Client: A phenylalanine in a loop is the only aromatic residue at this site on the target, an HTH asnC-type domain-containing protein. My binder is an antibody Fv.

The target sequence is: MDQIDLKLIELLRRDARVSISEISSRLNISRATVRARMKKLEKKGVIRGYSIILHNDKTDNFIRGIMMIEVDRHNADRVADILSAFPEVDFIHTTNGRFDLIIELKTQNLAEFDTILRNIRLVSGIKASETHLLLATRRAVLKSR

The starting design is: VH: QVQLVQSGAEVKKPGASVKVSCKASGYTFTWYDMHWVRQAPGQGLEWIGKIYPGDDQTHFNQKFEDRATLTVDRSTSTVYMELSSLRSEDTAVYYCAKFLAIRLDYWGQGTTVTVSS VL: DIQMTQSPSSLSASVGDRVTITCRTSGNRFNAVAWYQQKPGKAPKLLIYNAKYLGDAVPSRFSGSGSGTDYTLTISSLQPEDFATYYCQHVTPDSTTFGGGTKVEIK

Predicted structure:
Amino acid sequence: MDQIDLKLIELLRRDARVSISEISSRLNISRATVRARMKKLEKKGVIRGYSIILHNDKTDNFIRGIMMIEVDRHNADRVADILSAFPEVDFIHTTNGRFDLIIELKTQNLAEFDTILRNIRLVSGIKASETHLLLATRRAVLKSR
Amino acid sequence: QVQLVQSGAEVKKPGASVKVSCKASGYTFTWYDMHWVRQAPGQGLEWIGKIYPGDDQTHFNQKFEDRATLTVDRSTSTVYMELSSLRSEDTAVYYCAKFLAIRLDYWGQGTTVTVSS
Amino acid sequence: DIQMTQSPSSLSASVGDRVTITCRTSGNRFNAVAWYQQKPGKAPKLLIYNAKYLGDAVPSRFSGSGSGTDYTLTISSLQPEDFATYYCQHVTPDSTTFGGGTKVEIK
Repeated sequence: MDQIDLKLIELLRRDARVSISEISSRLNISRATVRARMKKLEKKGVIRGYSIILHNDKTDNFIRGIMMIEVDRHNADRVADILSAFPEVDFIHTTNGRFDLIIELKTQNLAEFDTILRNIRLVSGIKASETHLLLATRRAVLKSR
Repeated sequence: QVQLVQSGAEVKKPGASVKVSCKASGYTFTWYDMHWVRQAPGQGLEWIGKIYPGDDQTHFNQKFEDRATLTVDRSTSTVYMELSSLRSEDTAVYYCAKFLAIRLDYWGQGTTVTVSS
Repeated sequence: DIQMTQSPSSLSASVGDRVTITCRTSGNRFNAVAWYQQKPGKAPKLLIYNAKYLGDAVPSRFSGSGSGTDYTLTISSLQPEDFATYYCQHVTPDSTTFGGGTKVEIK
């Protein structure tokens, strides 16, 4: 993946609806080249898809939480791999300090949240865990009004 | 690609023991539990037990606790299920299955064990 | 321990029919219910896990629902390759239990 592909991806990250003409102009390459590169990135799976972002109060009623996990030495990769197989685990972060992993949980309701906490604690190699339910979320980059 | 390959069919007499192997490939063997499930002719699935190859910890269906043994050979990525004091009702197809999170995602081809006089 | 009661034990249906299979647990445990399809002479294949999620490469005509003690597997439009036996499974930390099975036959 070259510098042109990286710049193309950056433009699409900011606005997936950016026109072929604008990409062509900004990157100083032909429209045909833009189309060819986009198709190549999609076919190779570098671009897996496109999505929309909706306002929170319209569609997002998920229960969200963070679980901080301390693992036995040498188990972080194993535990992370097992945790990635739970659909309720949205993100897994490797971290430094007392905890080794931080995972972000997303469920449709509190009953499912309780269930995934119990299931995760069955994974061997976890020494300790600490879970925080996210009661409200504010976006730092949202425009002030 | 995950693959579980089991040993061949066995014919045993009542009172004998049988040891079925399950060789795993395509994943990190010591990271996931291996389950054993059997199916008698015309019957449903019956759970025997499981083993964690990382530390050899086992759990068994109470029905089999006194007769079943699960062991691993980490050097060959192989799990062994031994069932002793065989009876005719132990005639079944025996499956190994890989556990992922809360599901059995890959199964071996099955090993037929026949117990007859 | 946990008892899984699966119903019906068999059913007859035509291609295109909507088929519903139920599974009831004796315990109110996790949504750790999975569904498997088994064809004669073959090992079971995972269809649904955690009550509602599709296994790998499983057609979207299969769906699962339920919580607590009652769970269902639904085939929205039965296809010729769906004639098989279906099993529910409940998992706990120390054990697993299968339902008795449901044989789906062509009408």

Consultant: That is Phe86. Numbering is sequential along each chain; binder residues carry VH or VL, and the others are the target's. All structures and outcomes here are computed rather than measured, with each effect judged by comparing predicted interfaces.

Client: VH Arg103 in CDR-H3 hydrogen-bonds to the Ala85 backbone, and VL Phe30 in CDR-L1 rests against Arg118. What about VH Arg103 to Pro with VL Phe30 to Trp?

Consultant: The pair is predicted to be deleterious. No reliable pose emerges. Proline cannot donate that hydrogen bond and tryptophan may be too bulky, but their effects cannot be separated.

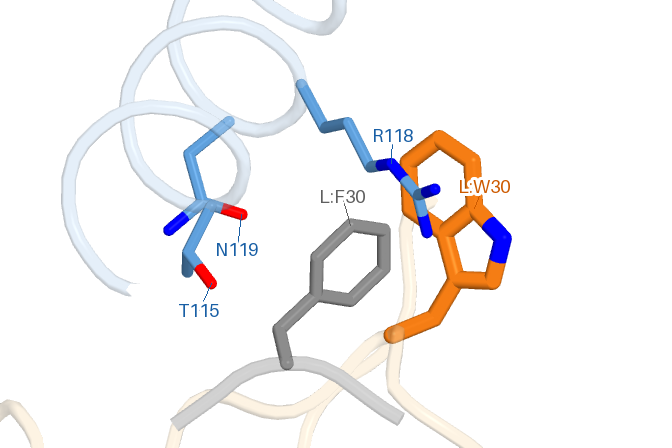
VL Phe30 to Trp, overlaid on the earlier pose near Thr115, Arg118 and Asn119, with the old side chain gray, the new one orange and target residues blue. These views use one predicted model apiece and draw its polar contacts as dashes; the text counts only contacts that most of the models share.

Client: VL Pro93 in CDR-L3 touches Leu122. How does VL Pro93 to Val fare?

Consultant: The calculation disfavors it and leaves the binder's placement uncertain. Valine is also nonpolar, so proline's ring may matter for shaping the loop.

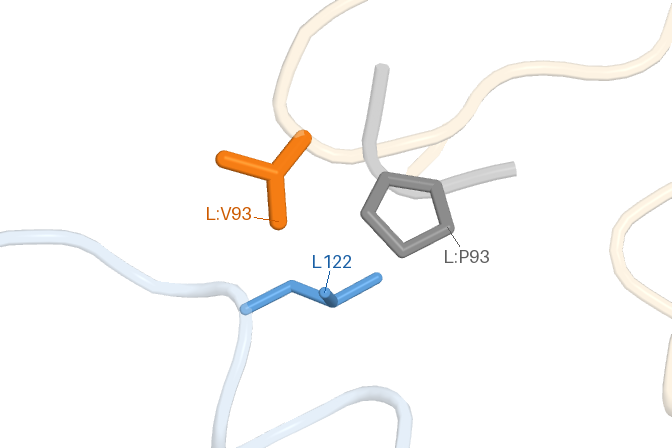
VL Pro93 to Val, beside Leu122.

Client: In CDR-L2, VL Lys52 hydrogen-bonds to Gln108 and forms a salt bridge with Glu112, while VL Tyr53 lies against Pro87 and Glu88. Suppose we change VL Lys52 to Trp and VL Tyr53 to Phe?

Consultant: That design is predicted to bind worse. Its contacts cannot be trusted. Losing the charge pair is a plausible cost, though the missing hydroxyl could also contribute.

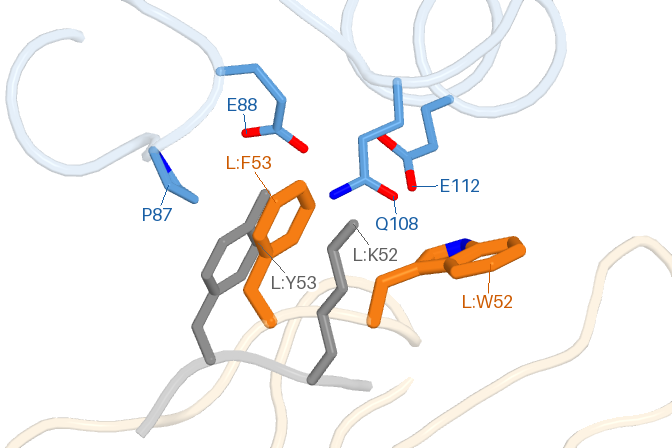
VL Lys52 to Trp and VL Tyr53 to Phe, with Pro87, Glu88, Gln108 and Glu112.

Client: What about VH Tyr32 to Met in CDR-H1? The tyrosine hydrogen-bonds to Asp81 and leans on Ile82.

Consultant: The modelled interaction gets weaker, with no dependable pose. Methionine could cover a nonpolar neighbor, but probably cannot replace the bond to the aspartate.

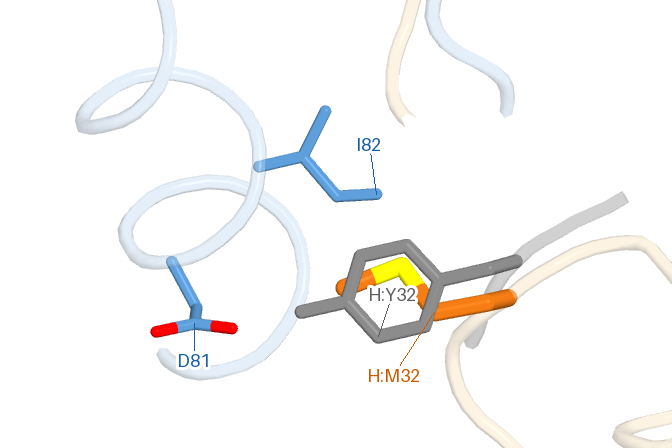
VH Tyr32 to Met, near Asp81 and Ile82.

Client: Next door, VH Trp31 covers Asp77, Arg78 and Asp81, and its backbone hydrogen-bonds to Arg78. And VH Trp31 to Tyr?

Consultant: This is expected to reduce affinity, so the starting sequence remains the working design. The pose is unresolved; perhaps the smaller ring covers too little of that helix.

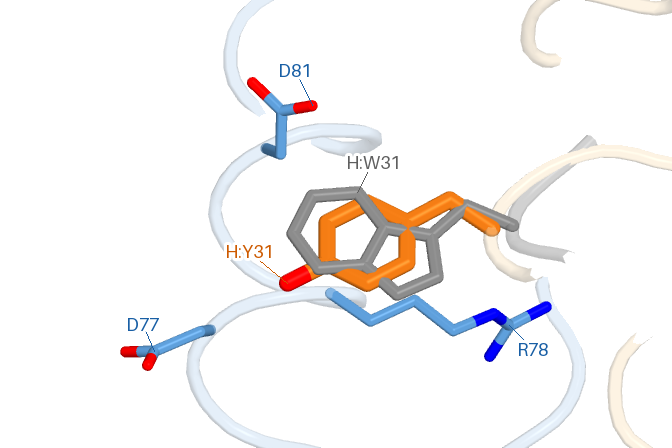
VH Trp31 to Tyr, alongside Asp77, Arg78 and Asp81.

Client: VH Ile102 in CDR-H3 contacts Phe86 and Asn119, and VL Phe30 still meets Arg118. What follows from VH Ile102 to Leu with VL Phe30 to Tyr?

Consultant: This is predicted to bind far better and becomes the working design. Both residues keep their partners and reach Leu122. The VL Tyr30 backbone also hydrogen-bonds to Asn119, and VH Ala101 gains contact with Ala85. Closer packing along the helix bearing Leu122 may explain it, though neither change can take the credit alone.

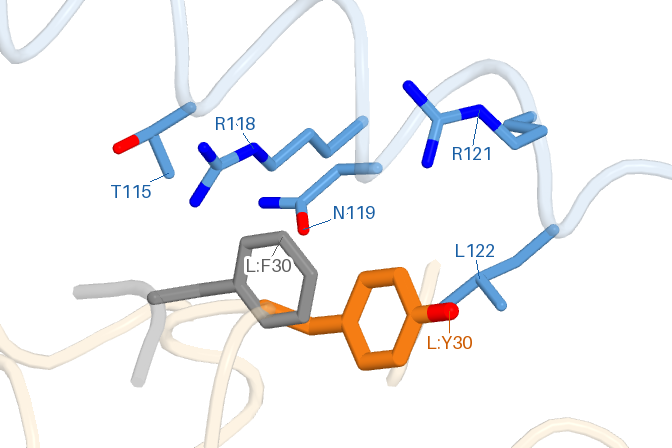
VL Phe30 to Tyr, among Thr115, Arg118, Asn119, Arg121 and Leu122.

Client: With that tyrosine engaging Arg118, Asn119 and Leu122, what does VL Tyr30 to Trp do?

Consultant: It is disfavored by the calculation. Tryptophan finds no lasting contact, and neighboring VL Arg29 loses its backbone hydrogen bond to Arg118. The larger ring probably fits poorly there.

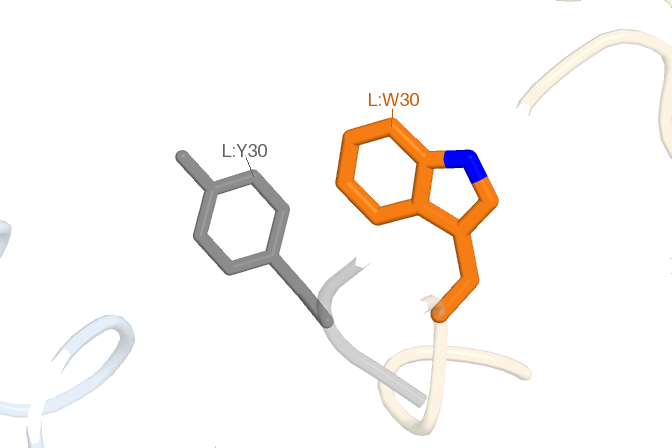
VL Tyr30 to Trp, with the earlier binder overlaid on the new pose and no target residue close enough to draw.

Client: How about VH Arg103 to Met, replacing the arginine that bonds to the Ala85 backbone?

Consultant: Predicted binding is worse. Methionine has no consistent partner, although VH Leu100 picks up Ile82. A long side chain apparently is not enough without a hydrogen-bond donor.

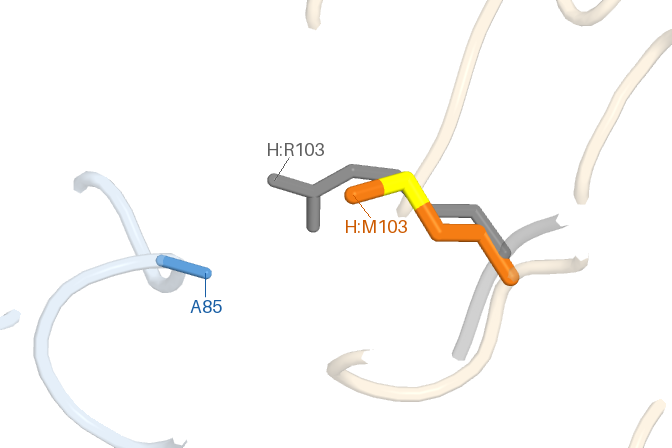
VH Arg103 to Met, near Ala85.

Client: Consider VH Tyr32 to His with VL Tyr30 to Leu. The first tyrosine meets Asp81 and Ile82; the second meets Arg118, Asn119 and Leu122.

Consultant: Together they weaken the modelled interaction. Histidine keeps the Asp81 bond but leaves Ile82, leucine only grazes Thr115, and the VL Arg29 backbone bond to Arg118 disappears. Lost packing at either position could be responsible.

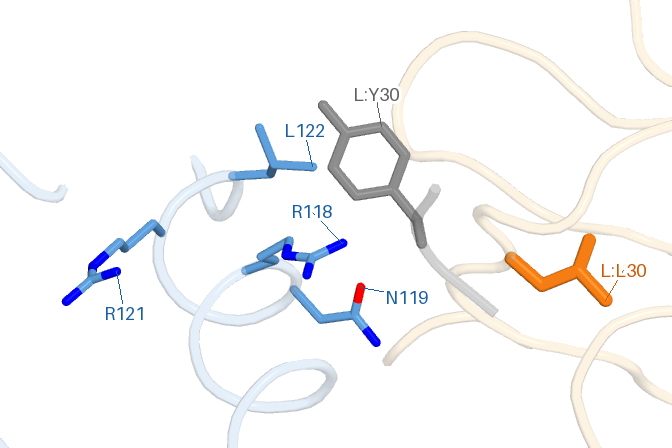
VL Tyr30 to Leu, with Arg118, Asn119, Arg121 and Leu122.

Client: VL Arg29 makes that backbone bond while holding its positive charge near Arg118. What happens with VL Arg29 to Tyr?

Consultant: The change is predicted to be beneficial and joins the working design. The new tyrosine has no stable target contact, and VL Tyr30 loses Leu122. Relief of charge repulsion may outweigh the lost contacts.

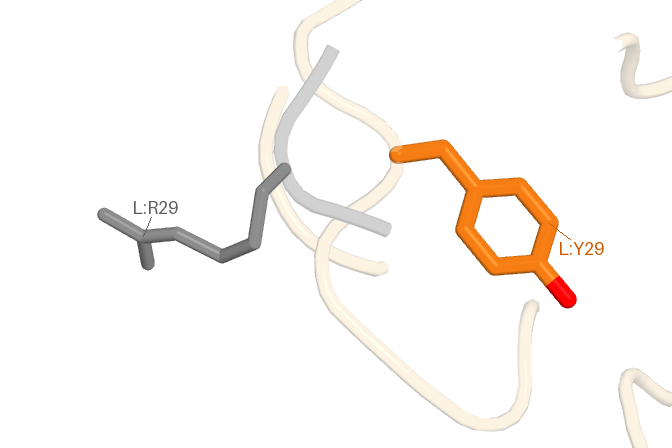
VL Arg29 to Tyr, with the earlier binder overlaid on the new pose and no target residue within drawing range.

Client: VL Asp94 in CDR-L3 has no regular target partner. What about VL Asp94 to Thr?

Consultant: Affinity is expected to fall, so aspartate stays. Threonine finds no partner either, while VL Tyr30 gains Thr115. These contacts do not explain the result.

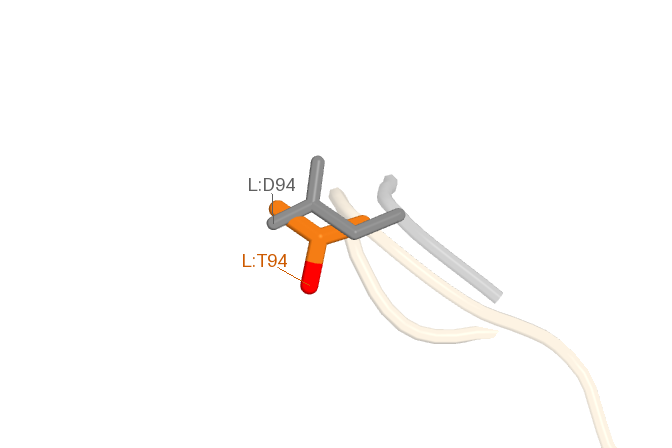
VL Asp94 to Thr, with no target residue near enough to show.

Client: And VL Tyr29 to Ile, given that this tyrosine makes no sustained contact?

Consultant: The calculation favors it, and it is carried forward. Isoleucine also lacks a persistent contact, so the reason is unclear; an effect on loop shape is one guess.

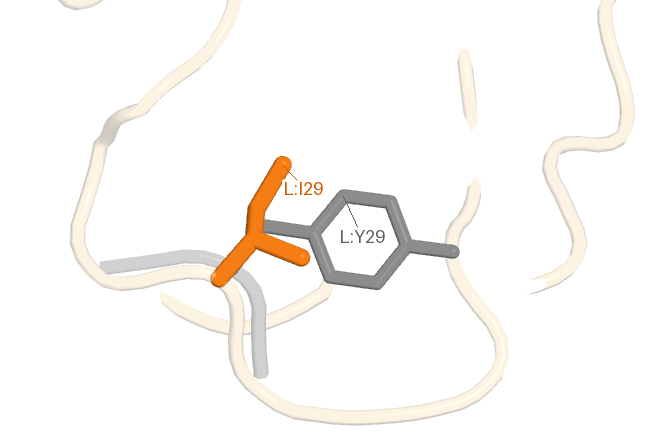
VL Tyr29 to Ile, with no target residue close enough to appear.

Client: VH Ala101 sits against Phe86, while VL Tyr30 engages Arg118 and Asn119. How does VH Ala101 to Val with VL Tyr30 to Gln compare?

Consultant: It is predicted to be strongly deleterious, and no convincing pose appears. Valine may crowd Phe86, glutamine may lack the ring's packing surface, or both.

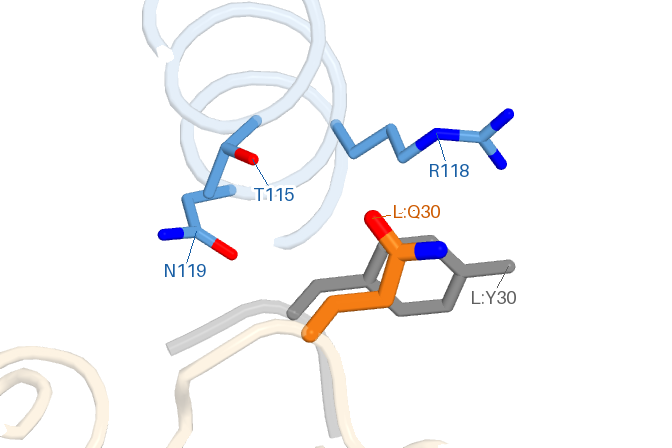
VL Tyr30 to Gln, near Thr115, Arg118 and Asn119.

Client: Take VH Arg103 to Gly with VL Tyr30 to Asp. The arginine bonds to Ala85, and the tyrosine touches Arg118 and Asn119.

Consultant: The modelled interaction gets much weaker. Aspartate forms a salt bridge with Arg118 and keeps the backbone bond to Asn119, but glycine loses Ala85. VL Tyr49 trades Pro87 for a hydrogen bond to the Ala85 backbone, and VL Asn50 bonds to Asn119. These new polar contacts apparently cannot offset losing the arginine, the ring, or both.

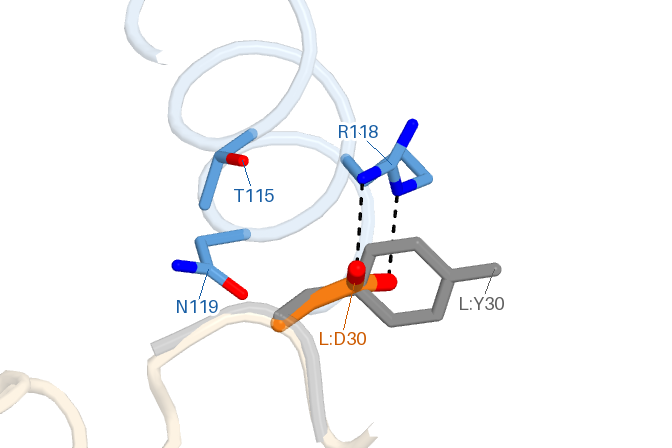
VL Tyr30 to Asp, beside Thr115, Arg118 and Asn119.

Client: What about VH Ala101 to Leu alone, where alanine meets Phe86?

Consultant: That design is predicted to bind far worse. It cannot be placed reliably, which suggests too little room for a larger side chain, consistent with the design containing valine there.

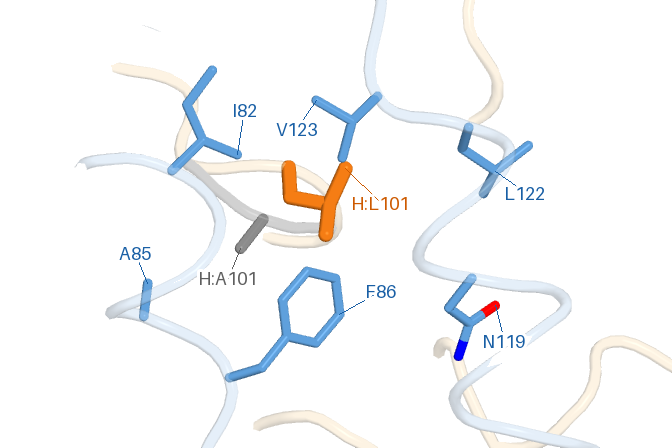
VH Ala101 to Leu, among Ile82, Ala85, Phe86, Asn119, Leu122 and Val123.

Client: VH Tyr52 in CDR-H2 lies against Arg78 and hydrogen-bonds to it. What does VH Tyr52 to Phe give?

Consultant: The change is predicted to be neutral, and the working design keeps tyrosine. Phenylalanine retains the packing without the bond, so the hydroxyl seems to add little.

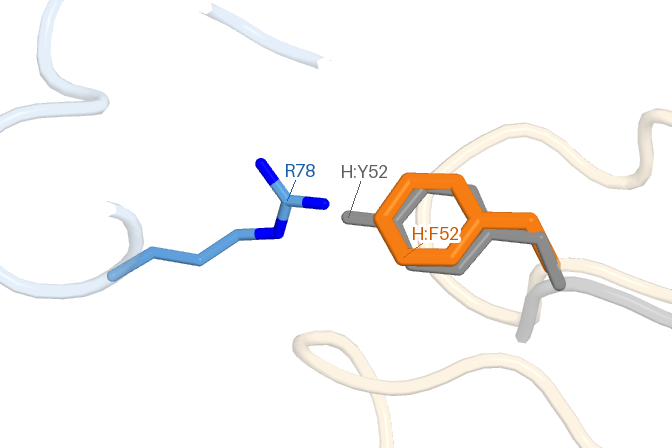
VH Tyr52 to Phe, next to Arg78.

Client: Which design comes out best overall?

Consultant: The one carrying VH Ile102 to Leu, VL Phe30 to Tyr and VL Arg29 to Ile. It is predicted to bind far better than the start, with moderate confidence in its interface.

Its sequence is: VH: QVQLVQSGAEVKKPGASVKVSCKASGYTFTWYDMHWVRQAPGQGLEWIGKIYPGDDQTHFNQKFEDRATLTVDRSTSTVYMELSSLRSEDTAVYYCAKFLALRLDYWGQGTTVTVSS VL: DIQMTQSPSSLSASVGDRVTITCRTSGNIYNAVAWYQQKPGKAPKLLIYNAKYLGDAVPSRFSGSGSGTDYTLTISSLQPEDFATYYCQHVTPDSTTFGGGTKVEIK

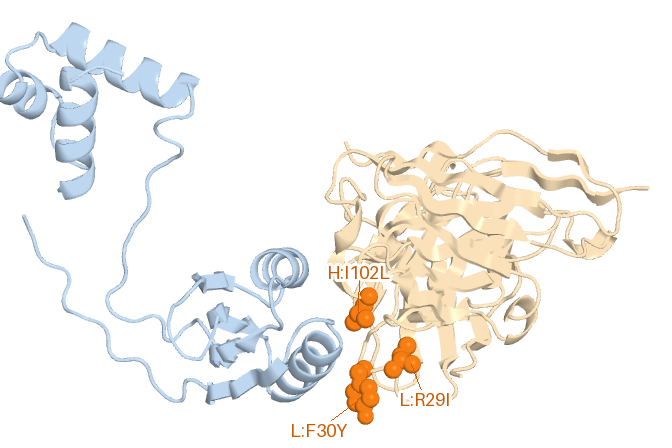
The final complex, with the target pale blue, the binder pale orange and side chains that differ from the start as orange spheres.

Client: So what does this target want from a binder?

Consultant: Around Ala85 and Phe86, the predictions favor a small VH Ala101 and the hydrogen bond from VH Arg103. Along Arg118 and Asn119, they favor VL Tyr30 together with VH Leu102, plus an uncharged residue at VL position 29, preferably isoleucine. VL Pro93 covers Leu122.

On the other helix, they favor keeping the aromatic VH Trp31 and VH Tyr32, while either tyrosine or phenylalanine serves at VH position 52. VL Lys52 at Glu112 and VL Tyr53 at Pro87 and Glu88 are favored too, though only compared as a pair.

The predictions argue against enlarging VH Ala101, removing the VH Arg103 donor, putting tryptophan at VL position 30, or placing positive charge beside Arg118.